Designing a nanobody against a DUF2147 protein from Shimia thalassica

An aspartate in a surface loop is the landmark of this site on the DUF2147 domain-containing protein from Shimia thalassica. Nearby lie other acidic loops and strands bearing hydrophobic side chains. All structures and binding changes here are predictions, and none has been measured.

Target sequence: MKTALRSVAIAATILTAGLAQADILGTWRTEPSDGATLDVKIAACGDALCGHVVDVNGGADASLIGTQIIKGMTGSDAAGYSGGQIFAPDTGKWYRSKISRSGNNISVSGCVAGGLICRSQIWTTR

Starting nanobody: QVQLVESGGGLVQAGDSLRLACAASGITFSDYSIGWFRQAPGKEREYIARISSSGGITYYADSVKGRYTISRDNAKNTAYLQMNSLKPEDTANYYCAAKDRKGPSLFFDEYDYWGQGTQVTVSS

The predicted pose of the binder on its target:
């Protein structure tokens, strides 16, 4: 009679902390301008956040769908989002941008003069 | 060369009506939204009305809503501002401006082209 030795494998459970997802991920609606709005999807792109137009409303040009309007944005809700740029289709220009979250809204800025002169919009979750 | 030329201003009495026109040349007018602005002496420029490039969508500031009507005739390259029930507070230089219809204004009201203005004076 041969007695088989049973090896007990100890499975190491690796607990991976879920990666904190930027709270600004998702689809956001711009402030109305002459009744027109854009729906912008913010998503991860490499090590940064990007934003693309996914819908247009109120007579905005449908050719804007697919246009990238946010690039290079980094940060968190606690520290704010910065280092990125935002494209304004109405001016055809990229602006230095910051984003901050407040509840169900985000404040999105476009800045000129090296960041000294800024205007902001409040975008709402879609 | 692009030009926007306002006309139809003048001196009127309170309660009167005026119709302003903004005639455009040197652009494909149907590609542009048109805004109307006014500026009284010593005050900031006020955005008062806008019409989309097709004419299907309009906006009015609260100060003029119900009294002013913006319209456009793309065949004539002209936008209009009908101003009814005029008040002394409506006294200003009125400017039209044009911007590409690409999308809503996000941060800066950077109109591509501006008119020279037309004076409207409303006496009591």
């Amino acid at each position: 009679m041969k007695t088989a030795l049973r090896s007990v494998a100890i499975a190491a459970t690796i607990l991976t902390a879920g990666l904190a997802q930027a709270d600004i991920l998702g689809t956001w609606r711009t402030e109305p301008s002459d009744g027109a709005t854009l729906d912008v999807k913010i998503a991860a792109c490499g090590d940064a956040l990007c934003g693309h137009v996914v819908d247009v409303n109120g007579g905005a040009d449908a050719s804007l769908i697919g246009t990238q309007i946010i690039k290079g944005m980094t940060g968190s809700d606690a520290a704010g989002y910065s280092g990125g740029q935002i494209f304004a289709p109405d001016t055809g220009k990229w602006y230095r941008s910051k984003i901050s979250r407040s509840g169900n809204n985000i404040s999105v800025s476009g800045c000129v003069a090296g960041g000294l002169i800024c205007r902001s919009q409040i975008w709402t979750t879609r | 060369q692009v030009q926007l030329v306002e006309s139809g201003g003048g001196l009127v009495q309170a309660g009167d009506s005026l119709r302003l026109a903004c005639a455009a040349s040197g652009i494909t007018f149907s590609d542009y939204s048109i805004g109307w602005f006014r500026q009284a002496p010593g005050k900031e420029r006020e955005y008062i009305a806008r019409i989309s490039s097709s004419g299907g969508i309009t906006y009015y500031a609260d100060s003029v809503k119900g009294r002013y009507t913006i319209s456009r005739d793309n065949a004539k390259n002209t936008a209009y501002l009908q101003m009814n029930s005029l008040k002394p507070e409506d006294t200003a230089n009125y400017y039209c401006a044009a911007k590409d219809r690409k999308g809503p204004s996000l941060f800066f009201d950077e109109y591509d082209y501006w008119g020279q203005g037309t004076q409207v004076t409303v006496s009591s």

Numbering is sequential along each chain, not an antibody scheme, and substitutions are always in the binder. That aspartate, target Asp34, initially meets binder Tyr47 in the framework and Arg50 and Tyr59 in CDR2, while CDR3 reaches across the strands. The starting design is the first running best.

The first trial combines F107V and F108W in CDR3 and weakens predicted binding. Binder Phe107 normally rests on target Ile86, Val108 and Gly110, and binder Phe108 on target Tyr95 and Val112. Shrinking one side chain while enlarging the other may spoil the fit, but the variant cannot be placed reliably.

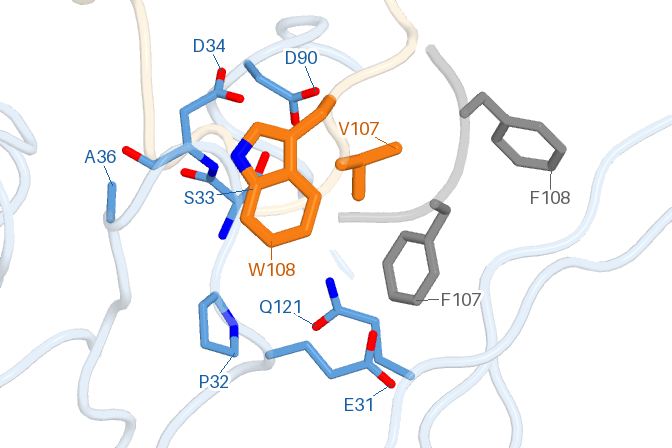
F107V and F108W overlaid on the earlier pose near target Pro32, Asp34 and Gln121, with old side chains gray, new ones orange and target residues blue. The close-ups each come from a single predicted structure, whose polar contacts are dashed; only those that persist from model to model count as bonds in the text.

With S54D in CDR2, the complex is predicted to hold about as tightly as the running best. Neither serine nor aspartate makes lasting contact with the target, which probably explains the indifference. Binder Ser54 stays.

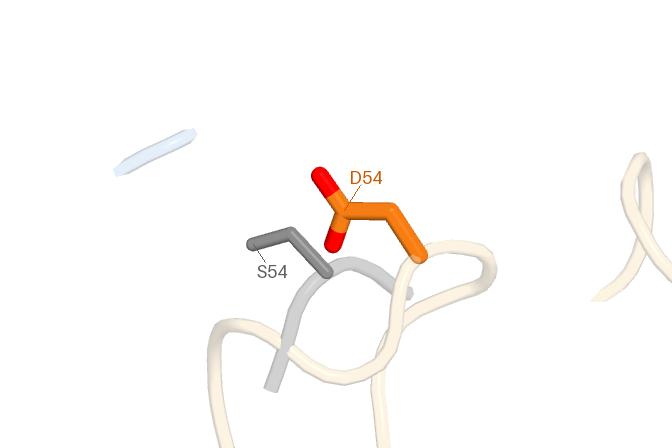
S54D, with no target residue near enough to draw.

Next come K102A and F107T in CDR3, and the modelled binder underperforms the running best. The substitutions remove a lysine lying against target Pro89 and the ring covering target Ile86. Threonine offers much less hydrophobic surface, a plausible cost, though no dependable pose confirms it.

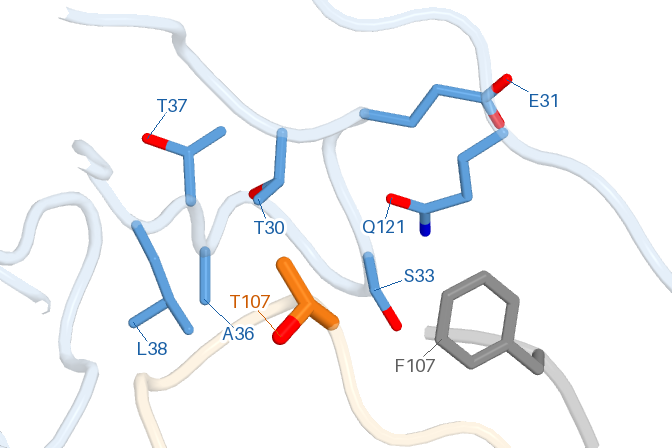
F107T overlaid on the earlier pose near target Thr30, Leu38 and Gln121.

For S33A in CDR1, computed binding is essentially unchanged. Binder Ser33 has no consistent partner, and alanine only grazes target Asp34. Binder Tyr59 and Lys102 lose their packing without evident penalty, and the serine is retained.

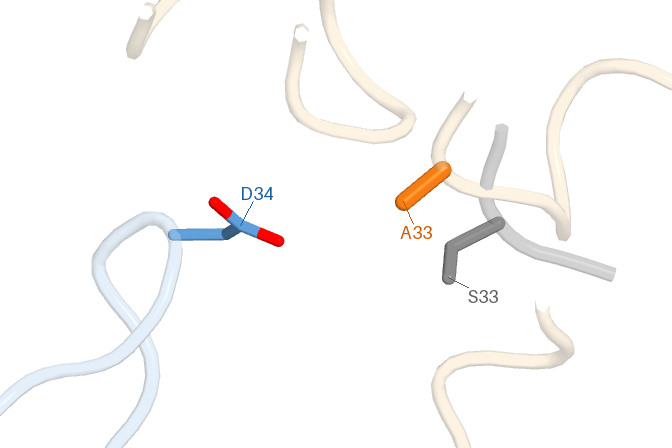
S33A beside target Asp34.

G103I in CDR3 seems to enhance predicted affinity greatly. The glycine only brushes target Leu64 and Asp90, whereas isoleucine packs against both, plus target Asp61 and Pro89. It probably fills an empty space with a well-fitting hydrophobic group. Contacts at target Asp34 also rearrange, with binder Ser53 and Arg101 gaining hydrogen bonds as binder Arg50 and Tyr59 lose packing. This becomes the running best.

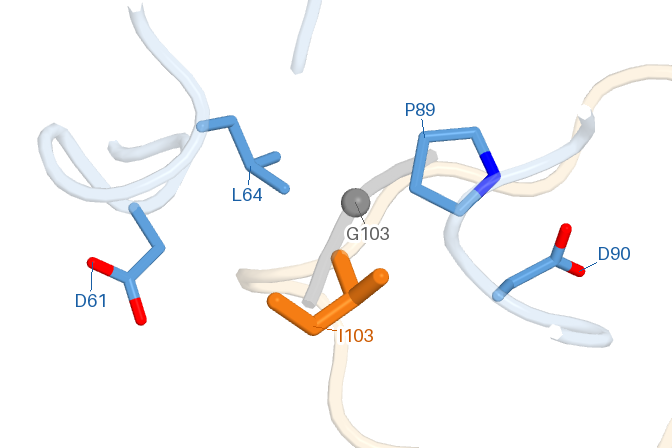
G103I among target Asp61, Leu64, Pro89 and Asp90.

Adding S52G in CDR2 with K102R and D109E in CDR3 improves predicted binding. Binder Arg102 keeps the lysine's backbone hydrogen bond to target Asp61 and now packs against it too. Binder Glu109 just reaches target Asp90, binder Gly52 skims target Asp34 as the serine did, and binder Arg101 loses a salt bridge to that aspartate. The extra packing may help, but credit cannot be divided. All three carry forward.

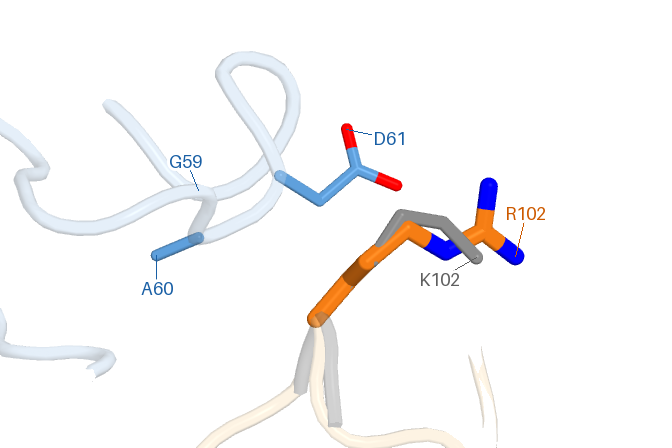
K102R beside target Gly59, Ala60 and Asp61.

The variant with S53R in CDR2 and F108Y in CDR3 is expected to bind less tightly than the running best. Binder Arg53 forms a salt bridge with target Asp34, and the hydroxyl of binder Tyr108 bonds to the target backbone at Gly110 and Ile117. However, binder Arg101 loses its hydrogen bonds to the backbone of target Asp34 and Gly58, which Arg53 now takes. The new polar contacts may displace better ones, so the pair is dropped.

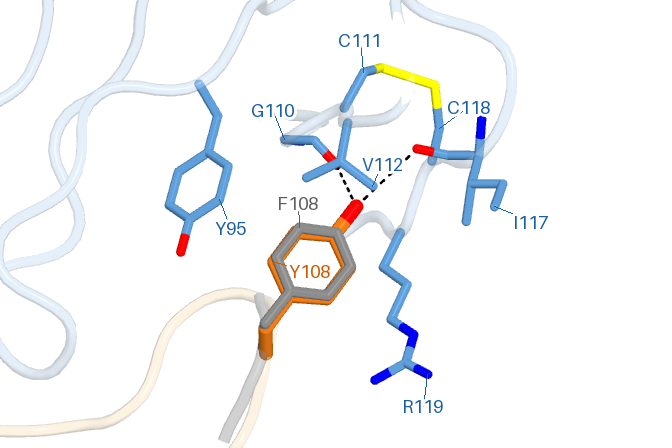
F108Y near target Tyr95, Gly110, Val112 and Ile117.

Carrying G52H in CDR2 and L106D in CDR3, the modelled binder falls far below the running best. The histidine adds packing on target Asp34. Binder Asp106 keeps the backbone hydrogen bond to target Gln121 but gives up the leucine's packing on target Thr30, Ala88 and Pro89. A charge replacing nonpolar contact is a likely cost, though the histidine may contribute.

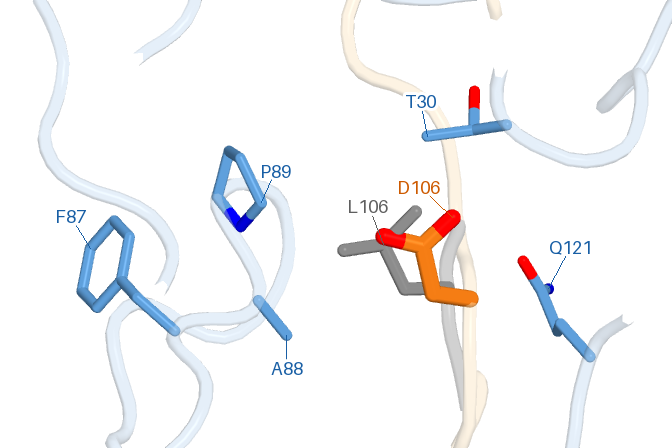
L106D near target Thr30, Ala88, Pro89 and Gln121.

With R101H and I103W in CDR3, computed binding deteriorates sharply. Binder His101 still touches target Asp34 but lacks the arginine's hydrogen bonds to the target backbone, perhaps because it is shorter. Tryptophan meets the same target residues as isoleucine, so its bulk buys no new partners. Either change could be responsible.

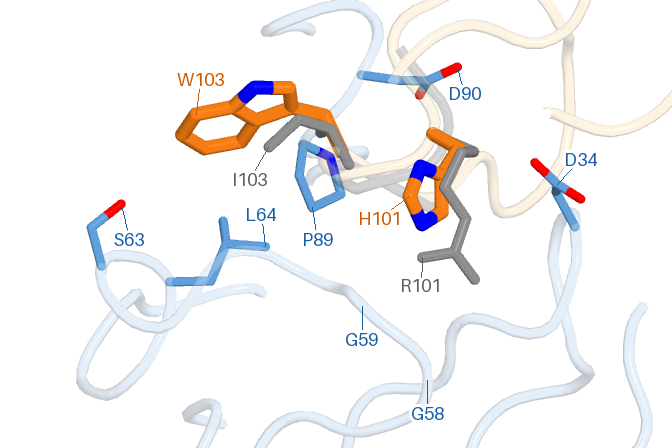
R101H and I103W near target Asp34, Gly58, Leu64 and Pro89.

R101S and P104F, both in CDR3, seem to diminish predicted affinity greatly. Serine lacks the arginine's reach, and phenylalanine replaces a compact proline nestled against target Ala36, Leu38 and Ala60. That proline may also hold the loop in shape, but with no trustworthy pose this remains inference.

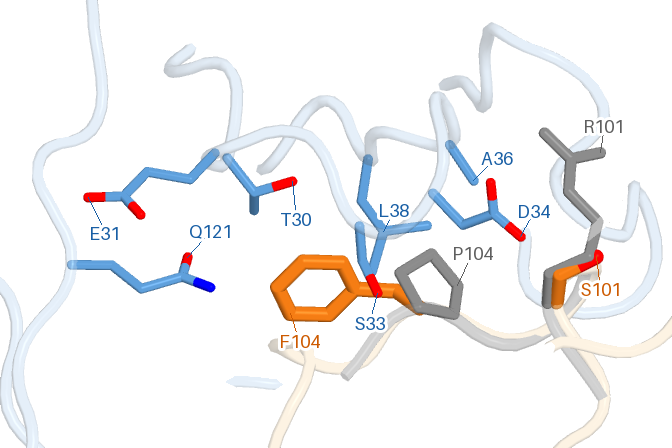
R101S and P104F overlaid on the earlier pose near target Asp34, Ala36 and Leu38.

S33E in CDR1, with L106T and F108L in CDR3, weakens predicted binding. The glutamate puts a negative charge close to target Asp34. Binder Thr106 shifts toward target Ile69 and Trp123, binder Leu108 keeps only target Tyr95, and binder Ile103 leaves target Asp61 and Leu64. Repulsion and a displaced CDR3 could both matter.

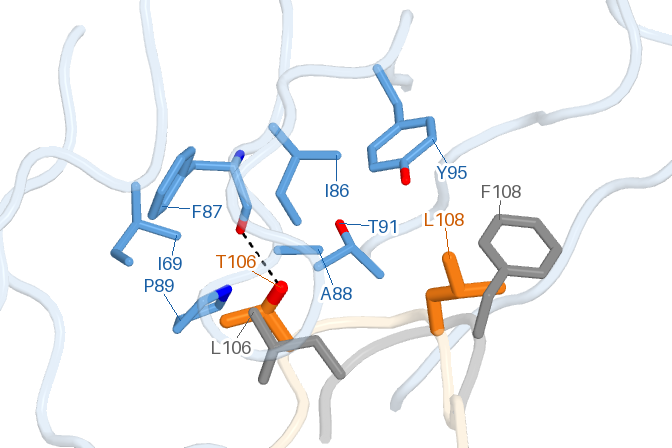
L106T and F108L near target Ile69, Ile86, Pro89 and Tyr95.

Combining S53Q in CDR2 with P104I and L106K in CDR3 gives a complex predicted to be far looser than the running best. The serine bonding to target Asp34 is lengthened, the proline is lost, and a charge replaces the leucine beside target Pro89. The placement is too uncertain to show which matters.

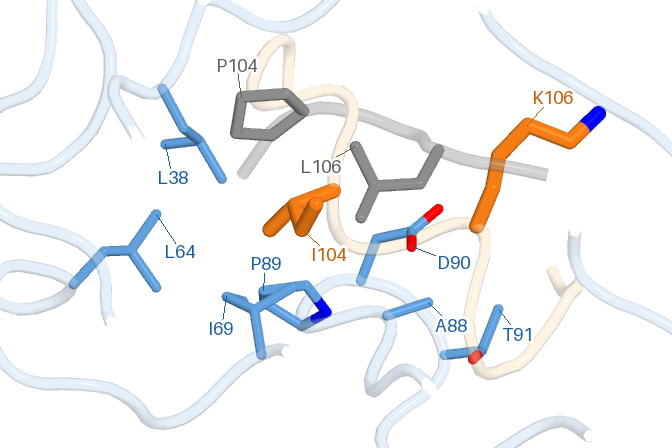
P104I and L106K overlaid on the earlier pose near target Leu38, Leu64 and Pro89.

With I57E in CDR2 and R101P and R102L in CDR3, the modelled binder badly underperforms the running best. The arginines that engage target Asp34, Gly58 and Asp61 disappear, and an acid replaces an isoleucine grazing target Asp34. A more negative binder plausibly suits these acidic loops poorly, although no convincing pose emerges.

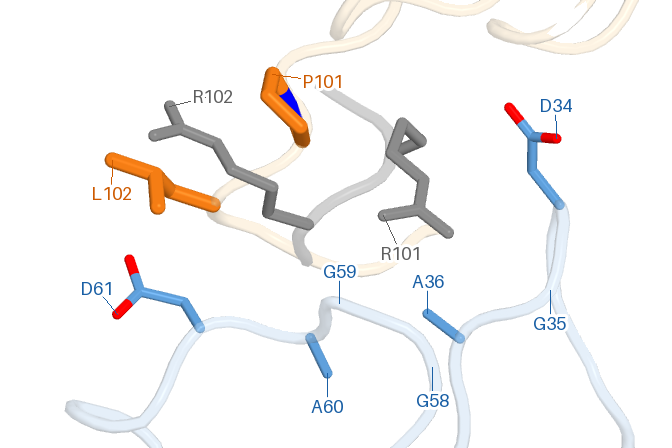
R101P and R102L overlaid on the earlier pose near target Asp34, Gly58 and Asp61.

For S33D in CDR1, I57R in CDR2 and P104K in CDR3, computed binding drops steeply. The first two positions border target Asp34, which could repel the acid, while lysine replaces the proline against a nonpolar patch. The new contacts cannot be modelled with confidence.

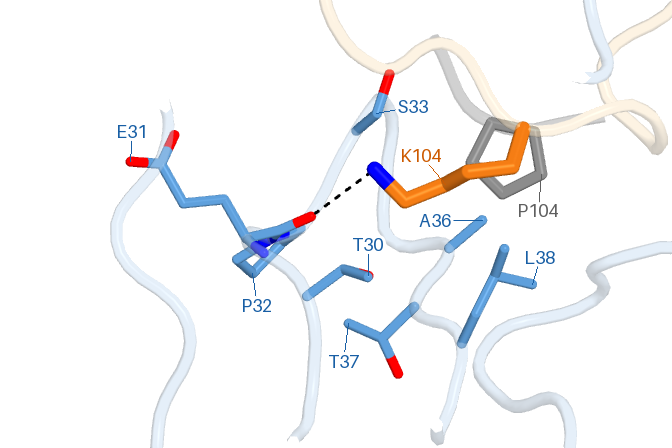
P104K near target Ala36, Thr37 and Leu38.

S53Y in CDR2 with E110H in CDR3 seems to enhance predicted affinity. Binder Tyr53 keeps the backbone hydrogen bond to target Asp34 and trades the serine's side-chain bond for packing, while binder Ser33 gains a hydrogen bond there. Binder His110 gives up the salt bridge to target Lys93 but packs on target Asp90 as well as Thr91. Added packing and one less acid near that aspartate may both help. The pair is kept.

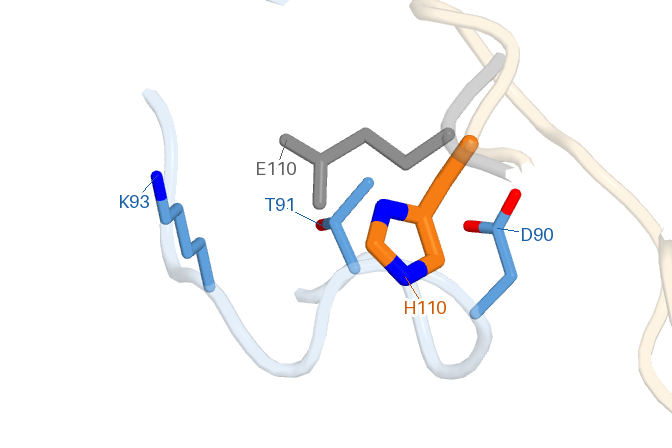
E110H beside target Asp90, Thr91 and Lys93.

That last variant is the overall best, carrying S52G, S53Y, K102R, G103I, D109E and E110H. It is predicted to bind far better than the start, with a confidently modelled interface.

Final nanobody: QVQLVESGGGLVQAGDSLRLACAASGITFSDYSIGWFRQAPGKEREYIARIGYSGGITYYADSVKGRYTISRDNAKNTAYLQMNSLKPEDTANYYCAAKDRRIPSLFFEHYDYWGQGTQVTVSS

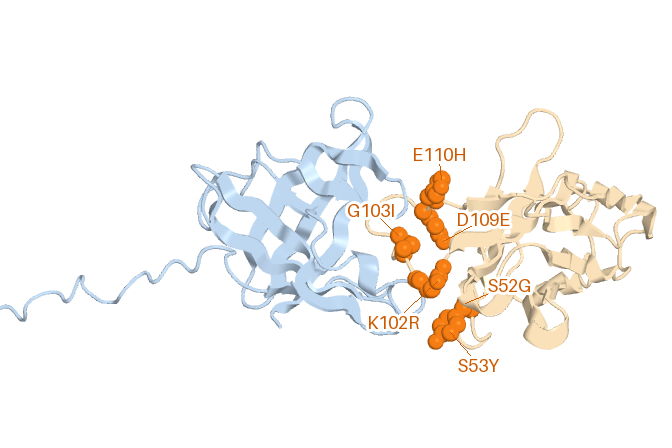
The final complex, with the target pale blue, the binder pale orange and changed side chains as orange spheres.

The predictions favor a CDR3 with a closely fitted hydrophobic stretch. Binder Ile103, against target Leu64 and Pro89, is the only gain traced to a single substitution. Beside it they favor compact Pro104 on target Ala36 and Leu38, nonpolar Leu106 on target Pro89, and the rings of Phe107 and Phe108 across the strands, with binder Ser105 and Leu106 making backbone hydrogen bonds to target Gln121.

Around the acidic loops, they favor binder Arg101, Ser33 and Tyr53 at target Asp34, binder Arg102 at target Asp61, and binder Lys99 and His110 at target Asp90. They disfavor acids next to target Asp34, charges in the hydrophobic stretch, and replacing binder Arg101, Pro104 or either phenylalanine, though these cautions all come from combined substitutions. Extra salt bridges alone do not guarantee a better prediction.